The target is a dinitrogenase iron-molybdenum cofactor biosynthesis protein from Heliobacteriaceae, and the sequence shown may be one domain of it. Proteins of this family are associated with building the metal cofactor of nitrogenase. The binder is a nanobody, and both chains are numbered sequentially from their first residue.

Target sequence: MAIKVAVASSDGKLVNQHFGHTREFLIFEVDHQGFRFLEKRPVVPHCSCDGAPPPTAKTSVESLTDCRVVLVTRIGDGPQEKLKSLGINCIISYDFIENALNEIVSSEIASS

Starting binder, the first incumbent: EVQLVESGGGLVQAGGSLRLSCVASGIIDEDGLMAWYRQPPGNERDWVATILRGSTNYADSVKGRFTVSRDNAKNTLYLQMNSLEPEDTATYYCWDFARDIWGQGTLVTVSS

The site on the target is a greasy patch ringed by charge. Strand residues L26, F28, F35 and F37 form much of its surface, with I97 on a nearby helix. Around them sit the positive K13, R36 and K40 and the negative D11, E24 and E98.

The starting binder covers this patch with three loops. In CDR1, D29 and D31 face the target's K13, and L33 sits against G12 and F37. In CDR2, L52 fills the greasy center, R53 and S55 hold E98, and N57 reaches F35 and R36. In CDR3, F97 spreads over several residues, A98 rests on D11, and D100 pairs with K40.

Every structure and every binding outcome here comes from a computer model's judgment of the interface, not from an experiment.

### Round 1: D100E

Record for D100E. Predicted outcome: a loss of affinity, so the incumbent stays. In the incumbent, D100 in CDR3 forms a salt bridge with the target's K40. Glutamate keeps the negative charge but is one carbon longer, and the model cannot place it with confidence. The likely problem is length, since the charge is unchanged.

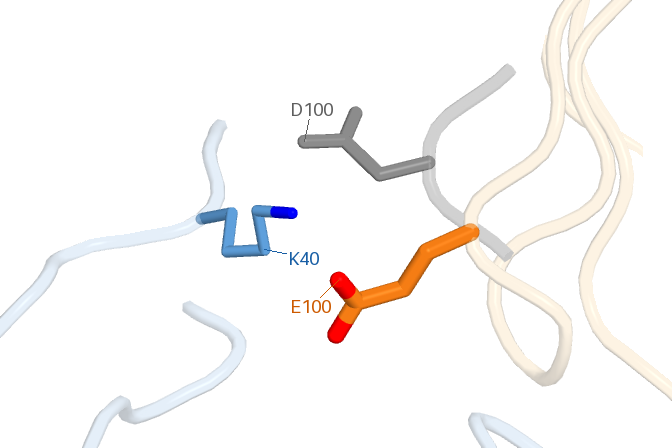
The binder's D100E mutation beside the target's K40, with the old side chain in gray, the new one in orange and the target in blue. Each close-up shows one of several predicted models, with close polar atoms joined by dashes; a bond that most other predictions lack is treated as absent in the text.

### Round 2: R53Y

Let's talk about R53Y. It is predicted to hurt binding to the target badly, and the incumbent stays. R53 in CDR2 lies against the target's F96 and E98, forms a salt bridge with E98 and hydrogen-bonds to N99. Tyrosine has no reliable modelled position here. It is aromatic but carries no positive charge to answer E98, which probably accounts for much of the loss.

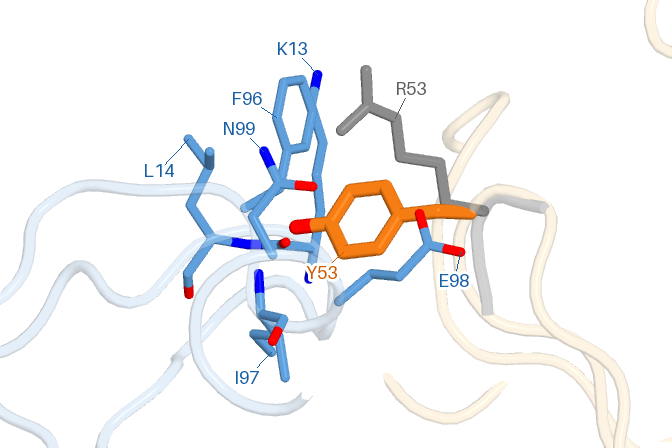
R53Y, laid onto the earlier design's pose, near the target's F96, E98 and N99.

### Round 3: S55G

As for S55G, the binder ends up binding worse, by the model's estimate, and the incumbent holds. S55 in CDR2 touches the target's F35 and E98, and hydrogen-bonds to E98 through both its backbone and its side chain. Glycine has no side chain, so the hydroxyl's hydrogen bond must go. That is a plausible reason for the drop, although the new pose is uncertain.

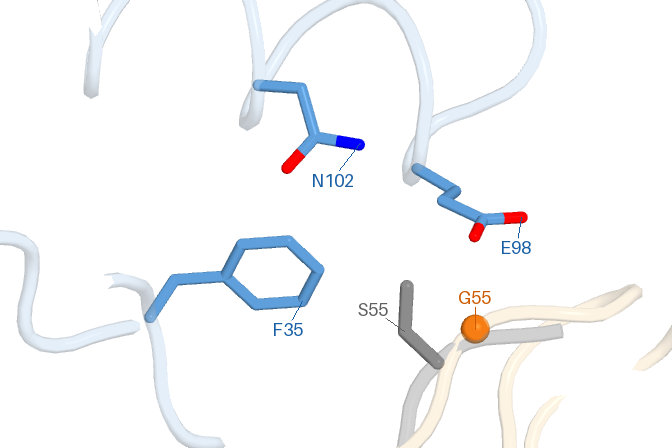
S55G near the target's F35, E98 and N102.

### Round 4: D100G

D100G is worth a look, because it is predicted to impair binding to the target severely. The incumbent remains. This is the CDR3 position whose aspartate pairs with the target's K40. Glycine removes the charge altogether, and the salt bridge with it. Losing that partner for K40 is the simplest inference, even without a dependable pose for the variant.

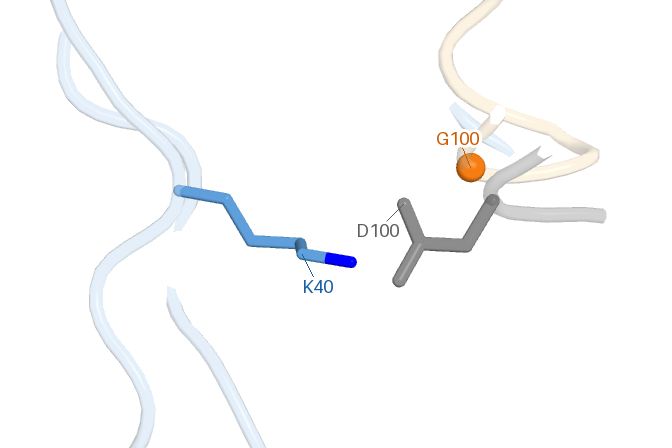
D100G beside the target's K40.

### Round 5: A98N

With A98N, this binder is expected to grip the target much worse, so the incumbent is kept. A98 in CDR3 is a small side chain resting on the target's D11. Asparagine is larger and polar, and the model finds no settled place for it. The space beside D11 may simply be too tight for the added bulk.

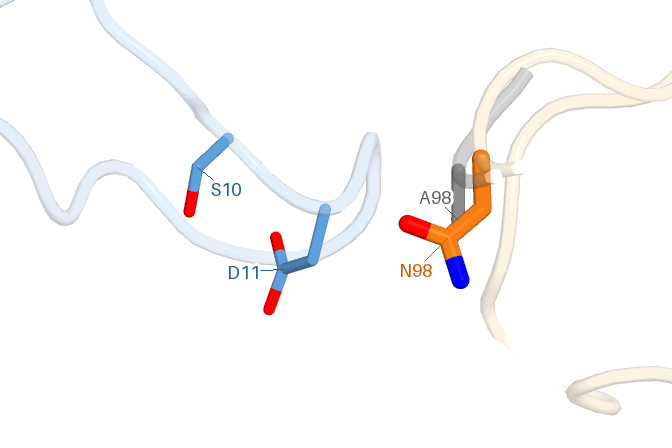
A98N near the target's S10 and D11.

### Round 6: D31Y+F97H

Record for D31Y+F97H. Predicted outcome: a large loss of affinity, and the incumbent stays. D31 in CDR1 sits against the target's K13 and F96. F97 in CDR3 covers D11, G12, E24, L26 and K40. Neither replacement is placed with confidence. The pair gives up a negative charge near K13 and a greasy ring near L26, but the round cannot say which mutation does the damage.

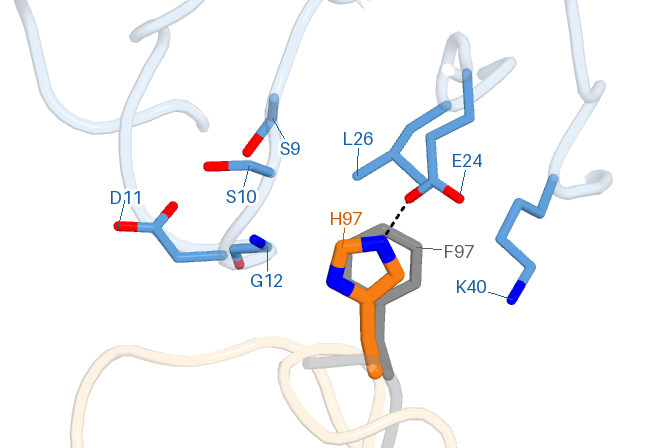
The F97H half of the pair, near the target's D11, G12, E24, L26 and K40.

### Round 7: F97T

Let's talk about F97T. It isn't predicted to change binding to the target much, and the incumbent is retained. Threonine gives up the broad contacts phenylalanine makes with the target's D11, G12, E24, L26 and K40. In exchange, the backbone at position 97 now hydrogen-bonds to K40. That new bond may offset the lost packing.

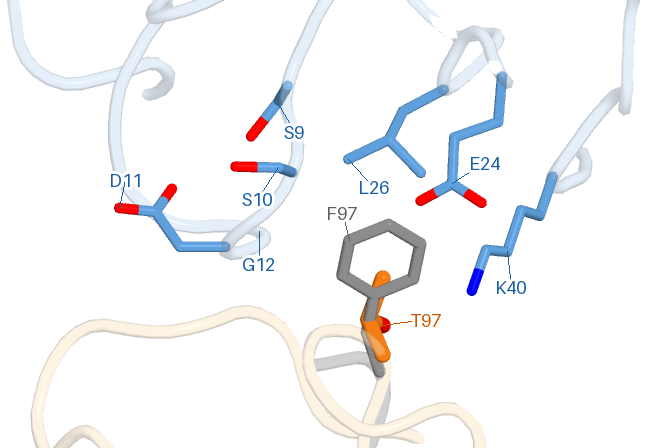
F97T near the target's D11, G12, E24, L26 and K40.

### Round 8: D100Y

As for D100Y, the binder ends up binding far worse in the prediction, and the incumbent stands. The mutation again takes away the aspartate that pairs with the target's K40, this time putting a large aromatic ring in its place. The ring's position is uncertain. Tyrosine cannot supply the negative charge, which fits the similar result with glycine here.

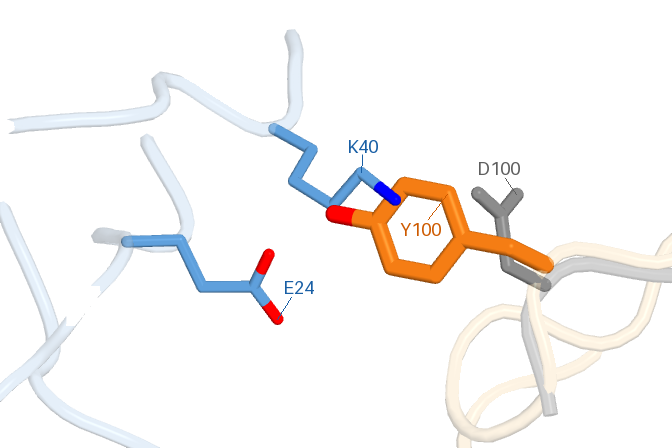
D100Y, laid onto the earlier design's pose, near the target's E24 and K40.

### Round 9: G32K

G32K is worth a look, because it is predicted to impair binding to the target. The incumbent stays. G32 in CDR1 only grazes the target's D11, G12 and K13. Lysine brings a long, positively charged side chain to this spot, and the model does not settle on a position for it. Repulsion from the target's own K13 is a reasonable suspicion.

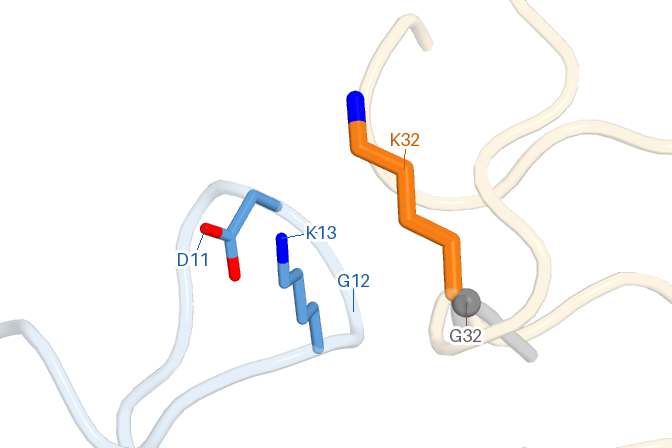
G32K near the target's D11, G12 and K13.

### Round 10: R53F

With R53F, this binder is modelled as gripping the target far worse, so the incumbent is unchanged. The CDR2 arginine's salt bridge with the target's E98 and its hydrogen bond to N99 are both beyond phenylalanine's chemistry. No trustworthy pose emerges for the ring. As with tyrosine at this position, the missing positive charge is the likeliest cause.

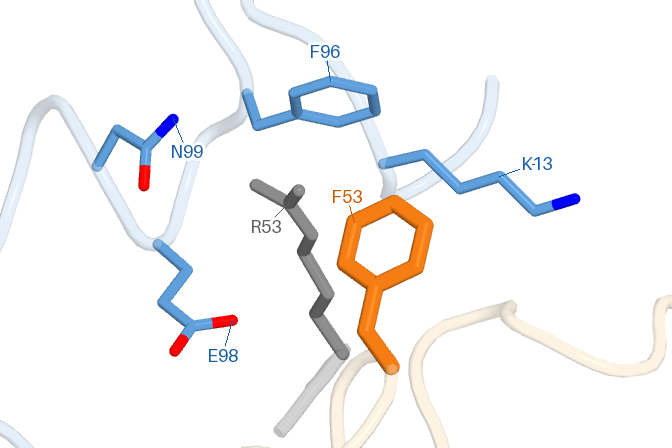
R53F near the target's K13, F96, E98 and N99.

### Round 11: N57Q

Record for N57Q. Predicted outcome: a large gain of affinity, making this the new incumbent. N57 in CDR2 packs on the target's R36, and its side chain hydrogen-bonds to the backbone of F35. Glutamine packs on both F35 and R36, though that hydrogen bond is absent from this model. Elsewhere, the binder's D29 loses its salt bridge with K13. The longer side chain's extra contact with F35 may help, but so large a gain is not fully explained by these contacts.

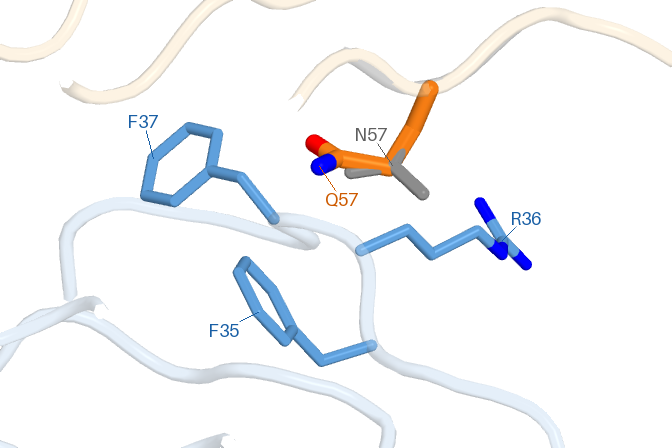
N57Q near the target's F35, R36 and F37.

### Round 12: R53K+S55T

Let's talk about R53K+S55T, made on the incumbent with Q57. The pair is predicted to hurt binding to the target badly, and the incumbent stays. K53 keeps the contacts with the target's F96 and E98, including the salt bridge, but loses the hydrogen bond to N99. T55 keeps all of the serine's listed contacts. Q57 gains a hydrogen bond to the backbone of F35, while L52 loses its contact with E98. These modest changes do not account for so large a drop, and the two mutations are not separated.

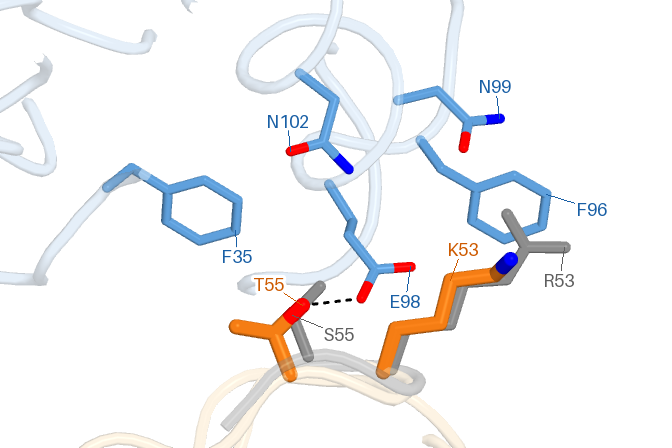
R53K+S55T near the target's F35, F96, E98 and N99.

### Round 13: F97I

As for F97I, the binder ends up binding better, according to the model, and becomes the new incumbent. Isoleucine loses phenylalanine's contacts with the target's D11, G12, E24 and L26. It packs on F37 and K40 instead, and its backbone hydrogen-bonds to K40. The salt bridge between the binder's D100 and K40 disappears in this pose. One reading is that isoleucine pairs the backbone bond with a greasy contact on F37, which threonine did not show.

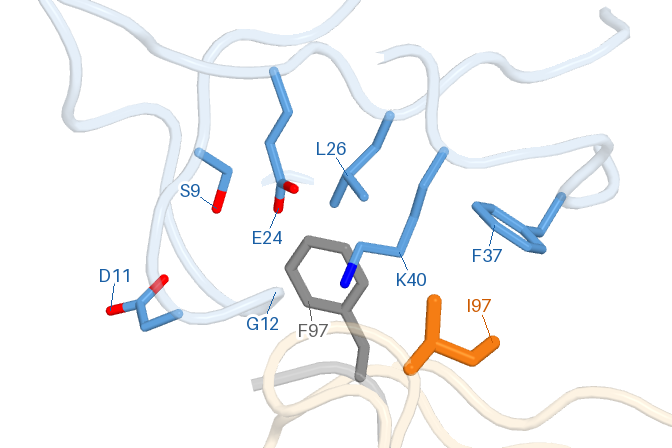
F97I near the target's L26, F37 and K40.

### Round 14: Q57D

Q57D is worth a look, because it isn't predicted to move binding to the target much. The incumbent, with Q57 and I97, stays. Aspartate drops the contact with the target's F35 but forms a salt bridge with R36. The binder's D100 regains its salt bridge with K40, while L33 loses contact with F28. The new charge pairing may roughly make up for the shorter reach.

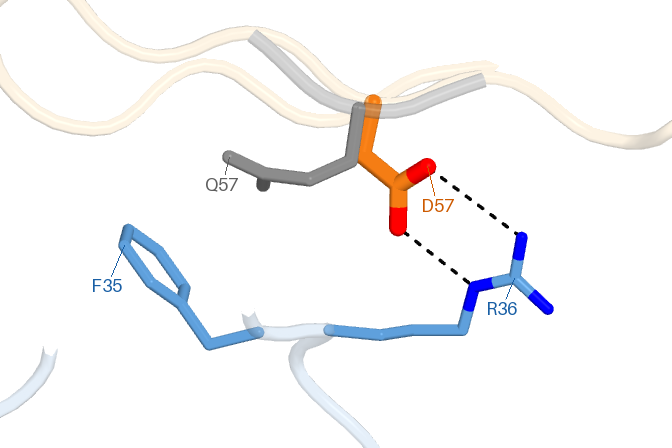
Q57D near the target's F35 and R36.

### Round 15: R99Y

With R99Y, this binder is predicted to grip the target worse, and the incumbent remains. Neither the CDR3 arginine nor the tyrosine makes a steady contact with the target. Nearby, the binder's W95 gains contact with K40 and I97 with L26, while L33 loses G12. The contacts do not explain the result.

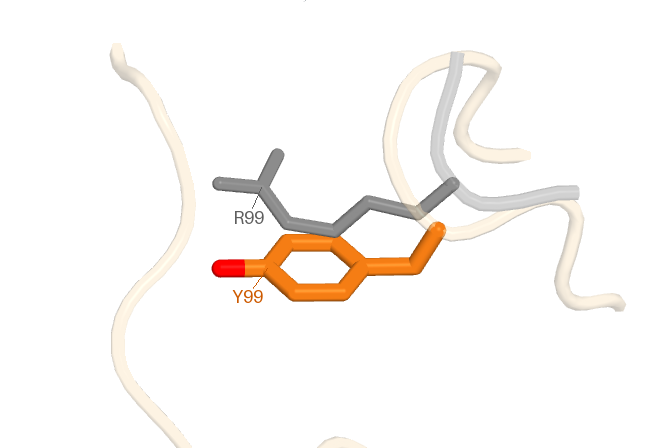
R99Y, with no target residue close enough to be drawn.

### Round 16: D100E

Record for D100E, now retried on the incumbent with Q57 and I97. Predicted outcome: a loss of affinity, so the incumbent stays. Here D100 only lightly touches the target's K40, whereas E100 packs on it and forms a salt bridge. But glutamate also comes close to the target's E24, and the binder's W95 loses its packing on F37. Repulsion between the two glutamates may outweigh the gain at K40.

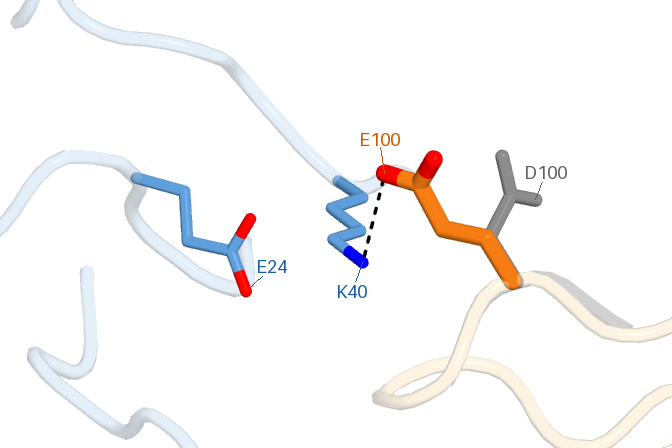
D100E between the target's E24 and K40.

### Round 17: G54T+I97L

Let's talk about G54T+I97L. The pair isn't predicted to change binding to the target much, and the incumbent is kept. T54 in CDR2 keeps the backbone hydrogen bond to the target's E98 and adds one from its side chain. L97 keeps isoleucine's contacts with F37 and K40 and adds L26. W95 also gains K40, but L33 loses G12. The extra contacts bring no clear predicted benefit, and the separate effects remain unknown.

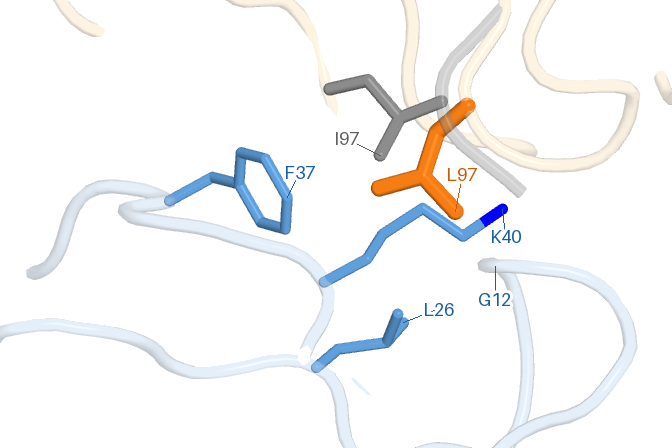
The I97L half of the pair, near the target's G12, L26, F37 and K40.

### Round 18: D29T+G32A

As for D29T+G32A, the binder ends up binding better, the model predicts, and this pair becomes the incumbent. D29 barely reaches the target's D11 and K13, and T29 makes no steady contact. A32 stays as lightly placed as G32 was. The gains lie elsewhere: L33 reaches L26, Q57 hydrogen-bonds to the backbone of F35, and R99 packs on D11. W47 loses R36 and W95 loses F37. The improvement may come from this resettling, but the credit cannot be split between the two mutations.

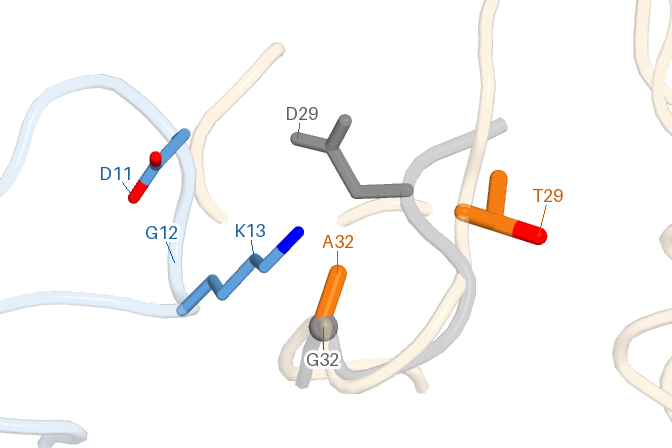
D29T+G32A near the target's D11, G12 and K13.

### The final design

The overall best is the incumbent after D29T+G32A, which also carries N57Q and F97I. It is predicted to bind far better than the starting binder, with a confidently modelled interface.

Final binder: EVQLVESGGGLVQAGGSLRLSCVASGIITEDALMAWYRQPPGNERDWVATILRGSTQYADSVKGRFTVSRDNAKNTLYLQMNSLEPEDTATYYCWDIARDIWGQGTLVTVSS

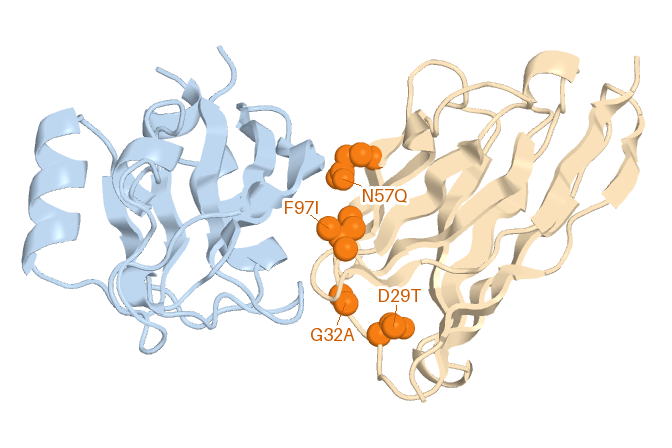
The whole final complex, with the target in pale blue, the binder in pale orange and the changed side chains as orange spheres.

### What this target wants from a binder

The predictions favor a greasy center with well-matched charges around it. L33 and L52 supply much of that center, against the target's L26, F28, F35, F37 and I97, though neither was varied.

At position 53, they favor arginine facing E98 and N99. Both aromatic replacements do far worse, and lysine fails only in company with S55T, so its own effect is open. At 55, serine suits E98 better than glycine; threonine is likewise untested alone.

At position 100, aspartate is favored opposite K40. Glutamate is worse in two backgrounds, and glycine and tyrosine are far worse. Negative charge seems necessary but not sufficient: length matters too.

At 57, glutamine is strongly favored over asparagine, and aspartate looks about as good as glutamine beside R36. At 97, isoleucine is predicted to beat phenylalanine, while threonine roughly matches phenylalanine. Leucine, tried only with G54T, shows no clear advantage over isoleucine.

Near D11, the predictions favor keeping A98 small and leaving R99 in place. In CDR1, they speak against lysine at 32 and support T29 with A32 as a pair. Changing D31 remains a risk of unknown size, because its only trial also altered position 97.

Above all, avoid giving up the charges that face E98 and K40, and don't count contacts alone: several mutations here keep or add them without any predicted gain.